# Nanobody interface with a putative pterin-4-alpha-carbinolamine dehydratase

The nanobody covered a helical face and a neighbouring strand of its target, a putative pterin-4-alpha-carbinolamine dehydratase from Burkholderiaceae. All structures and effects on binding were computed rather than measured.

Target sequence: MKPALTRQQLLSRKSNPAAGARAYTDSEIDVQLSELAGWTLRDGAIERTYAFRDYHDTVAFVNALAWMVHGEDHHPDLQVGYNRCTVRWNTHSCNGISENDFICAAKSDAVFGRGCN

Starting nanobody, numbered sequentially along the chain: QVQLVESGGGSVQAGGSLRLSCVASGDTSSITLIGWFRQAPGKEREGVAALITGGGITYYADSVKGRFTVSLDNAKNTVYLQMNSLKPEDTALYYCAAIKISEKTSSVRELFPYWGQGTQVTVSA

A model of the two together, with the target as the first chain:
Amino acid sequence: MKPALTRQQLLSRKSNPAAGARAYTDSEIDVQLSELAGWTLRDGAIERTYAFRDYHDTVAFVNALAWMVHGEDHHPDLQVGYNRCTVRWNTHSCNGISENDFICAAKSDAVFGRGCN
Amino acid sequence: QVQLVESGGGSVQAGGSLRLSCVASGDTSSITLIGWFRQAPGKEREGVAALITGGGITYYADSVKGRFTVSLDNAKNTVYLQMNSLKPEDTALYYCAAIKISEKTSSVRELFPYWGQGTQVTVSA
């Protein structure tokens, strides 16, 4: 069984093609998600919904997320509402969930925790 | 659609300054962020600076904080990147990119769908 990376270990890593080539098993996903509160596996992606006070804060998060994760060469899918945003990560190159998805999930949480600065 | 055109690149000695411009045209009314990215040969593209159009909030990469300033001229639909105290490490192709989000936006599959062609900045030692 692959040991889970901590939140801090995920935050210190950068997405890369080698990490994106290996899909996690469902068991490995469950273990890794124990380090990422608020993230769940749904329909082939890990996802979290962030809540905000209003639309301006929601858009600020989307903009900050775009800024912070662009260099990861990895694309989330977003569902953007008035006061909430659902962020979904998966890896098409392995048809599943890779370490890169967890790296980017941790970084998404960091963007949210900083108040979208 | 949105078109982005960069200008202002060139060659300069270390310690010098350049100002890049990014002119946005087309359907610009819902642009929420315009940012500058750069890519040096053999390296991955990285974010340099960005500006949120509605609130004036700015972001900078740690490597450029205190040296670079991003600003917006709404009348000209132009975002500027003032680059001071330039270093050889700043040598790269600089791109402008933008995000559009409106209240009718429900799905986003590409965070930066609009990119310019790039402008070259070369800083000699």

Initially, the binder's CDR1, CDR2 and framework lay against target helix residues from Val59 to His70. CDR3 touched the helix too, and paired its backbone with target strand residues Leu78 and Val80. Each mutant was made from the parent sequence, meaning the best design up to that point.

## 1. Y59F+L111E

Y59F+L111E was predicted to reduce affinity. In the parent, binder Tyr59 rested on target Trp67, and binder Leu111 sat among target Ala66, Val69, Pro76 and Leu78. The mutant could not be placed reliably. A charge in that nonpolar patch was plausibly costly, but Tyr59 also lost its hydroxyl.

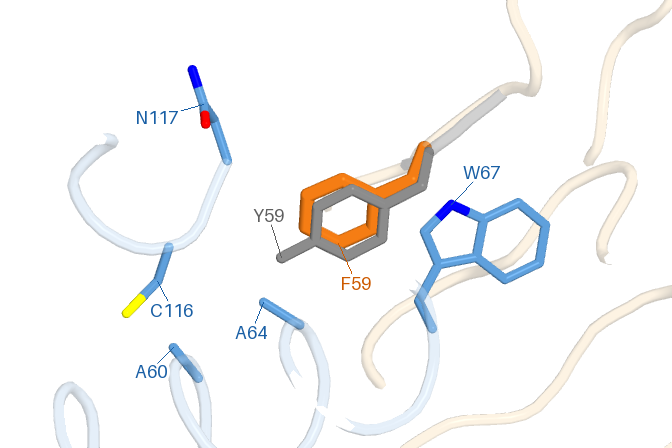
Y59F overlaid on the parent pose, with the old side chain gray, the new one orange, and target Ala60, Ala64, Trp67, Cys116 and Asn117 blue. These views use one predicted model apiece and draw its polar contacts as dashes; some don't hold up in repeat predictions, and the text doesn't count them.

## 2. F112Y

For F112Y, predicted binding improved greatly, and the change was kept. Binder Phe112 in CDR3 had touched target Ala66 and His70. Tyrosine stayed against Ala66 and hydrogen-bonded to target Asn63, which lost its bond to binder Thr32. The added hydroxyl probably satisfied this polar helix residue while preserving ring packing.

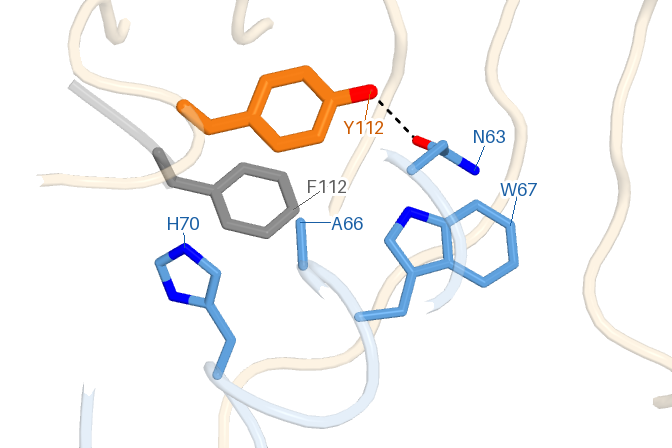
F112Y beside target Asn63, Ala66, Trp67 and His70.

## 3. S102G+T105A

S102G+T105A sharply reduced modelled target engagement. Binder Ser102 had made a backbone hydrogen bond to target Tyr55, while binder Thr105 leaned on target Gln79. No dependable complex emerged. Glycine may have loosened CDR3, or alanine may have removed useful packing.

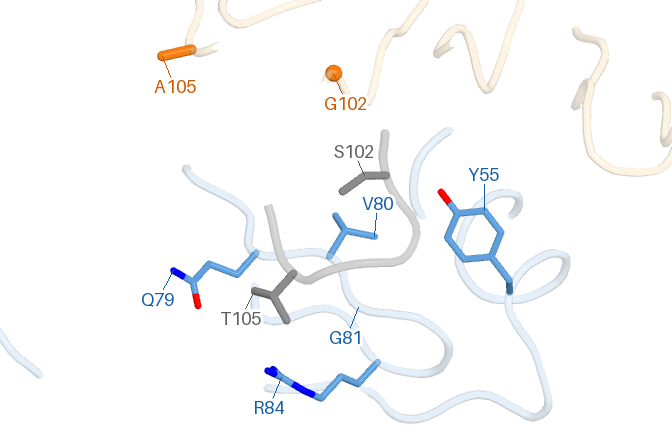
S102G+T105A overlaid on the parent pose near target Tyr55, Gln79, Val80, Gly81 and Arg84.

## 4. L33F

L33F was a strongly affinity-reducing change in the prediction. Binder Leu33 in CDR1 had fitted against target Val59 and Asn63, and the mutant's placement was uncertain. A rigid ring was perhaps too bulky so close to the helix.

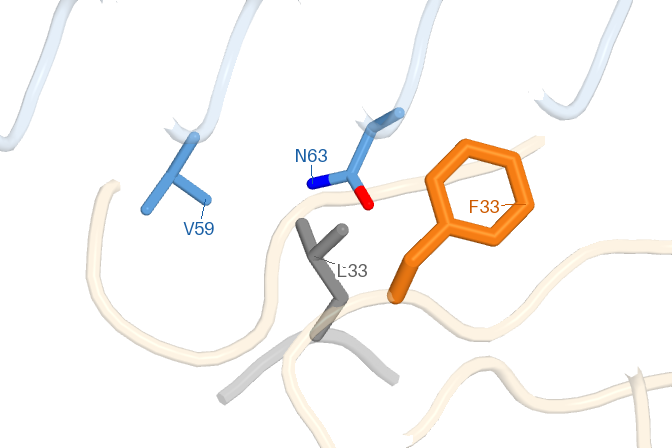
L33F beside target Val59 and Asn63.

## 5. L33F+S102Y

For L33F+S102Y, computed binding was much weaker than the parent's. Rings replaced both the leucine facing target Val59 and Asn63 and the serine beside target Tyr55, leaving no trustworthy pose. L33F had been damaging alone, so the part played by S102Y was unclear.

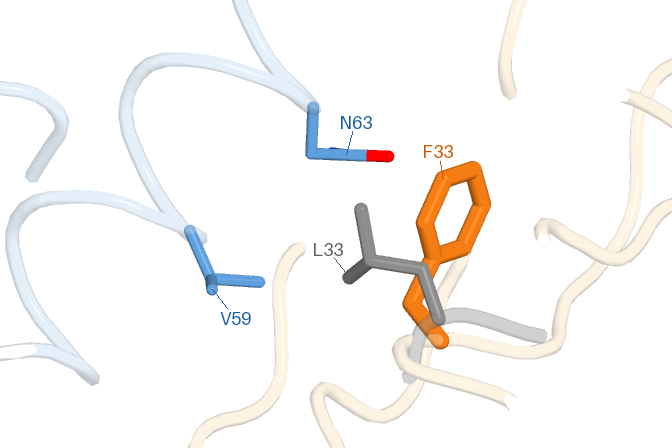
L33F overlaid on the parent pose near target Val59 and Asn63.

## 6. E103Y

The predicted effect of E103Y on target engagement was a large reduction. Binder Glu103 in CDR3 had lain against target Tyr55 and paired its backbone with target Tyr82. A ring might have disturbed that arrangement, though the mutant gave no reliable structure to confirm it.

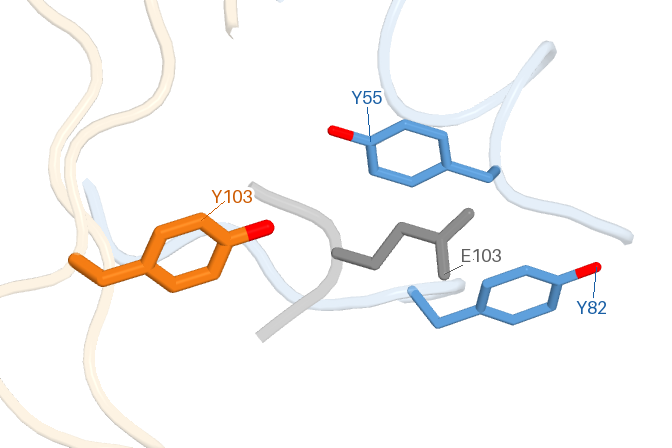
E103Y overlaid on the parent pose near target Tyr55 and Tyr82.

## 7. Y59F

Y59F alone was predicted to lower affinity severely. Binder Tyr59 in CDR2 had contacted target Trp67 and Asn117, and the mutant found no convincing position. The hydroxyl apparently mattered, although those packing contacts did not explain why.

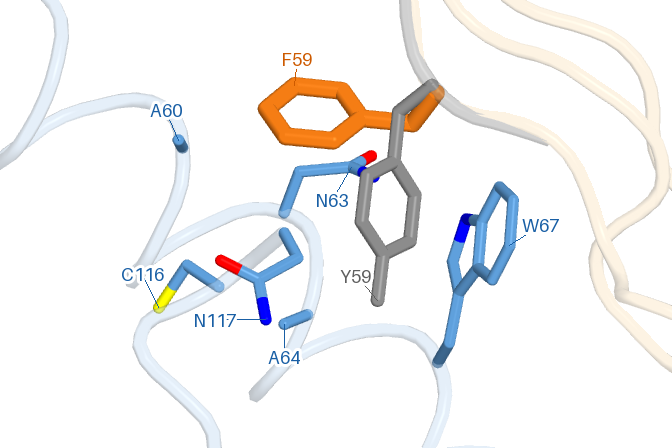
Y59F overlaid on the parent pose near target Ala60, Asn63, Trp67 and Asn117.

## 8. A50S

With A50S, predicted binding improved, and this mutant became the parent sequence. Binder Ala50 in CDR2 had only grazed target Asn63 and Trp67, whereas serine hydrogen-bonded to both. A small hydroxyl seemed well suited to reaching the amide and indole groups. Elsewhere, binder Ser107 gained a hydrogen bond to target Gln79, and binder Arg109 lost its salt bridge to target Asp77.

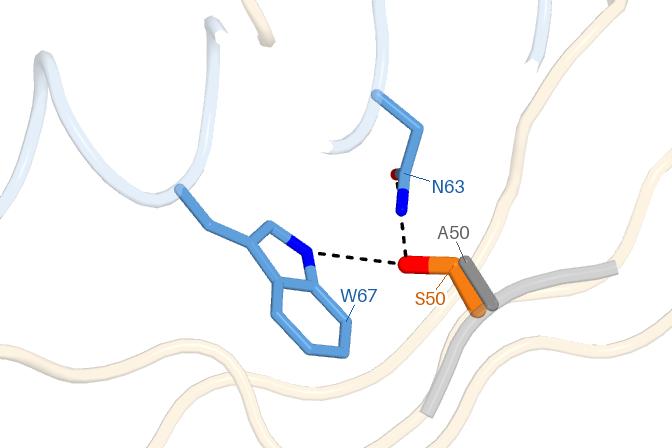
A50S beside target Asn63 and Trp67.

## 9. S50L+K104R

Modelled target engagement fell steeply with S50L+K104R. Binder Ser50 had bonded to target Asn63 and Trp67, while binder Lys104 merely brushed target Val80. The mutant lacked a credible pose. Leucine, larger and without a hydroxyl, was the likelier cause, but neither change was tested alone.

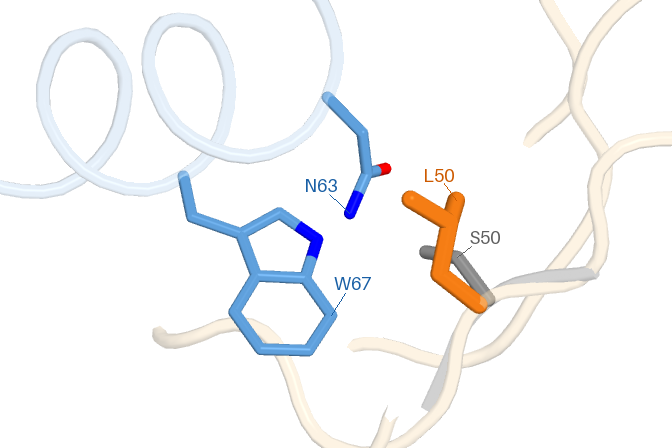
S50L overlaid on the parent pose near target Asn63 and Trp67.

## 10. Y59P+L111I

Y59P+L111I was computed to be strongly affinity-reducing. Binder Tyr59 had rested on target Ala60 and Asn63, but proline scarcely reached target Asn63 and Trp67. Binder Ile111 retained leucine's contacts with target Leu65, Ala66, His70 and Leu78 while losing Val69 and Pro76. Thinner packing at either site could have been responsible.

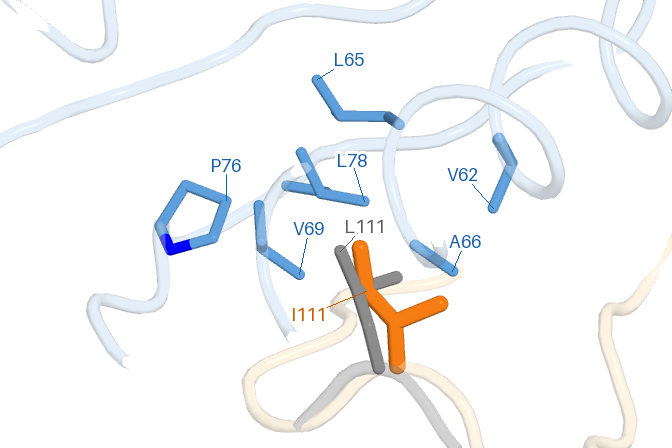
L111I among target Val62, Leu65, Ala66, Val69, Pro76 and Leu78.

## 11. T105W

For T105W, predicted binding weakened relative to the parent sequence. Binder Thr105 in CDR3 had touched target Gln79, and tryptophan added target Val80, Gly81 and Arg84. However, binder Ser50 lost its hydrogen bond to target Trp67, suggesting that wider coverage of the strand compromised the fit at the helix.

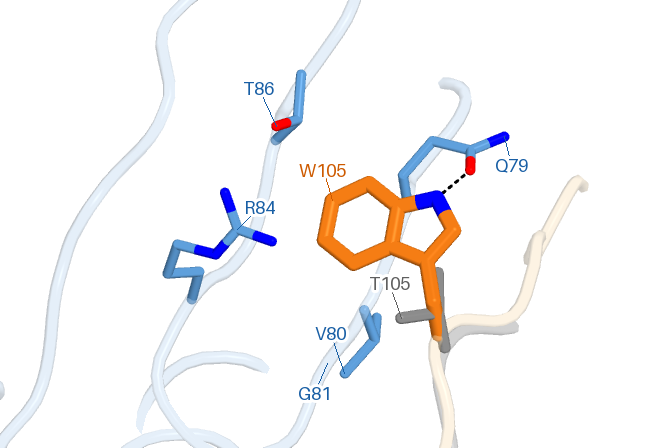
T105W beside target Gln79, Val80, Gly81, Arg84 and Thr86.

## 12. Y112E

Y112E greatly reduced predicted target engagement. Binder Tyr112 had bonded to target Asn63 and covered target Ala66, and the mutant could not be positioned with confidence. Glutamate presumably sacrificed ring packing and put a charge in a sheltered site.

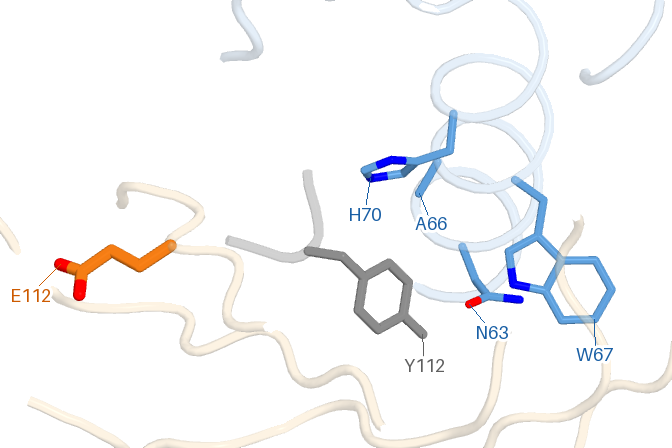
Y112E overlaid on the parent pose near target Asn63, Ala66, Trp67 and His70.

## 13. I57E+Y112W

I57E+Y112W carried a large predicted loss of affinity. Binder Ile57 in CDR2 had pressed against target His56, which glutamate hardly reached. Binder Trp112 still touched target Ala66 but lacked tyrosine's bond to target Asn63. This fitted a role for the hydroxyl, although either change could have contributed.

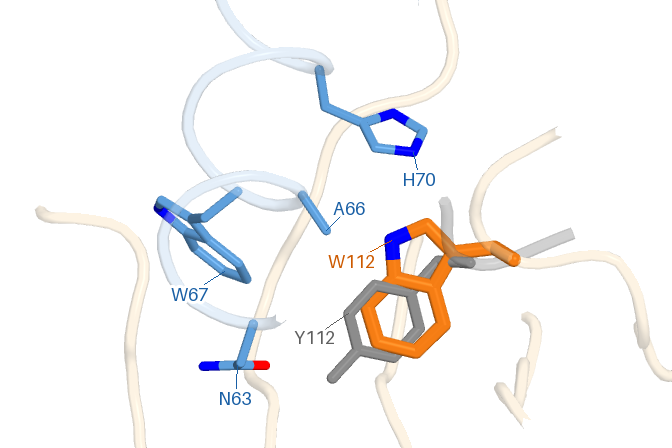
Y112W beside target Asn63, Ala66, Trp67 and His70.

## 14. G54R+I99M

With G54R+I99M, computed binding improved, and both changes were carried forward. Neither original residue had contacted the target consistently. Binder Arg54 in CDR2 skimmed target His56, and binder Met99 in CDR3 settled against target Val62. Binder Arg109 also regained its salt bridge to target Asp77. Methionine's longer nonpolar reach may have helped, but its effect was not isolated.

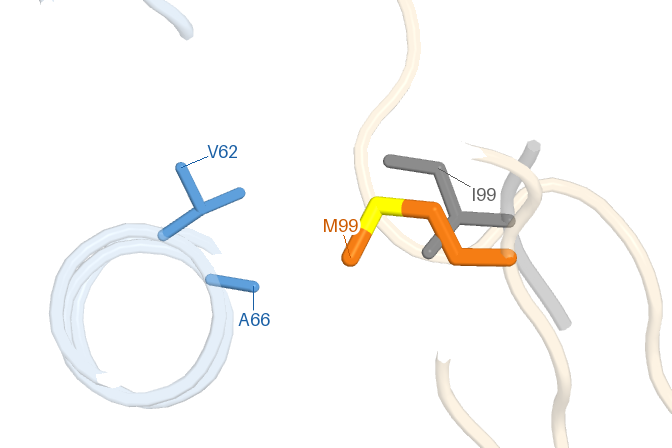
I99M beside target Val62 and Ala66.

## 15. L33M+S107A

The modelled effect of L33M+S107A was far poorer target engagement. Binder Met33 kept leucine's contacts with target Val59 and Asn63, but binder Ala107 in CDR3 lost serine's hydrogen bond to target Gln79. Binder Ile52 and Val108 also lost packing against target His56 and Val80, respectively. The missing bond was a plausible cause, though methionine could not be excluded.

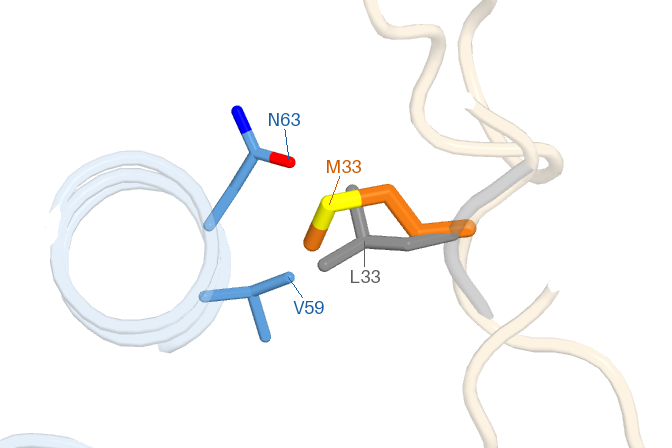
L33M beside target Val59 and Asn63.

## 16. I57T+S102R

I57T+S102R was predicted to reduce affinity greatly. Binder Thr57 exchanged isoleucine's packing against target His56 for a hydrogen bond. Binder Ser102 had lightly touched target Tyr55, whereas arginine grazed target Val80. Contacts from binder Leu33, Glu44 and Ser50 were also lost, hinting at a wider shift in the interface.

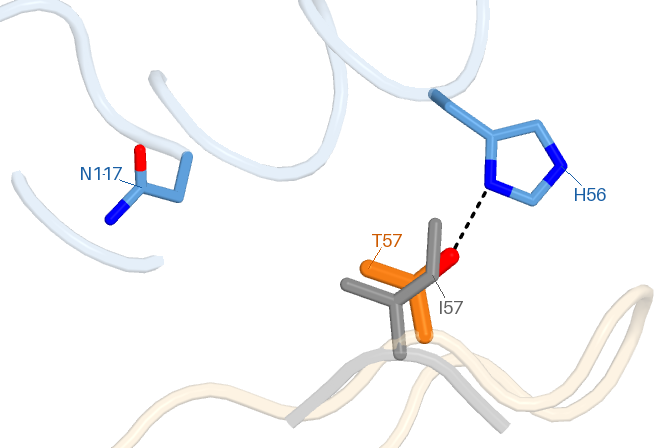
I57T beside target His56 and Asn117.

## 17. I57T+K100F

For I57T+K100F, predicted binding improved, and both changes were kept. Binder Thr57 preserved isoleucine's packing against target His56 and added a hydrogen bond to it, a reasonable match for a polar ring. Binder position 100 in CDR3 had no stable target contact before or after, so contacts could not explain any contribution from it. Since I57T was tolerated here, S102R probably caused the preceding loss.

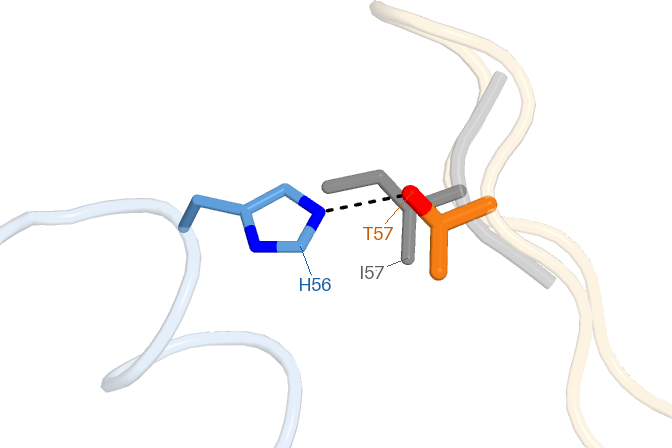
I57T beside target His56.

## Final design

Mutant 17 was the best design, with predicted binding far better than at the start. It carried A50S+G54R+I57T+I99M+K100F+F112Y.

Final sequence: QVQLVESGGGSVQAGGSLRLSCVASGDTSSITLIGWFRQAPGKEREGVASLITRGGTTYYADSVKGRFTVSLDNAKNTVYLQMNSLKPEDTALYYCAAMFISEKTSSVRELYPYWGQGTQVTVSA

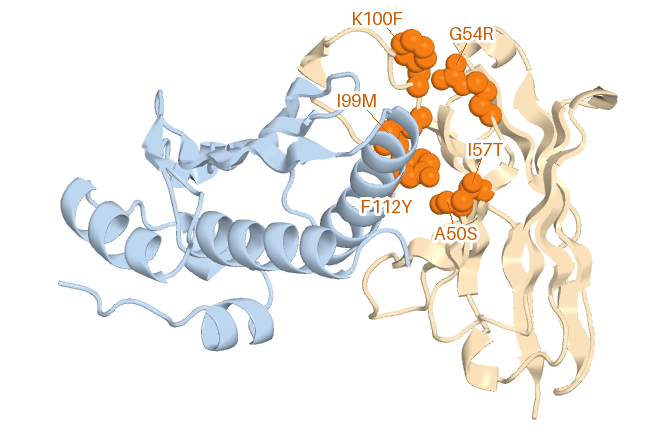
The final complex, with the target pale blue, the binder pale orange, and side chains that differ from the start as orange spheres.

## What this target wants from a binder

The predictions favored closely fitted hydroxyl groups along the target helix. The clearest evidence came from single changes: binder Tyr112 bonding to target Asn63, and binder Ser50 bonding to target Asn63 and Trp67. Tyrosine was also preferred to phenylalanine at binder position 59. Binder Thr57 against target His56 and binder Met99 against target Val62 were supported only as members of pairs.

Around these, the favored models kept binder Leu33 on target Val59, binder Leu111 in the nonpolar patch between helix and strand, and framework Phe37 and Trp115 on target His70. Binder Ser106 and Val108 paired with the target strand's backbone, while binder Ser107 and Arg109 engaged target Gln79 and Asp77, respectively.

The predictions disfavored the aromatic replacements tried at binder positions 33, 103 and 105, and glutamate at 112. Paired changes that replaced binder Ser50, Ser102, Ser107 or Leu111 also fared poorly. Overall, they favored adding hydrogen bonds while preserving existing packing over simply adding bulk.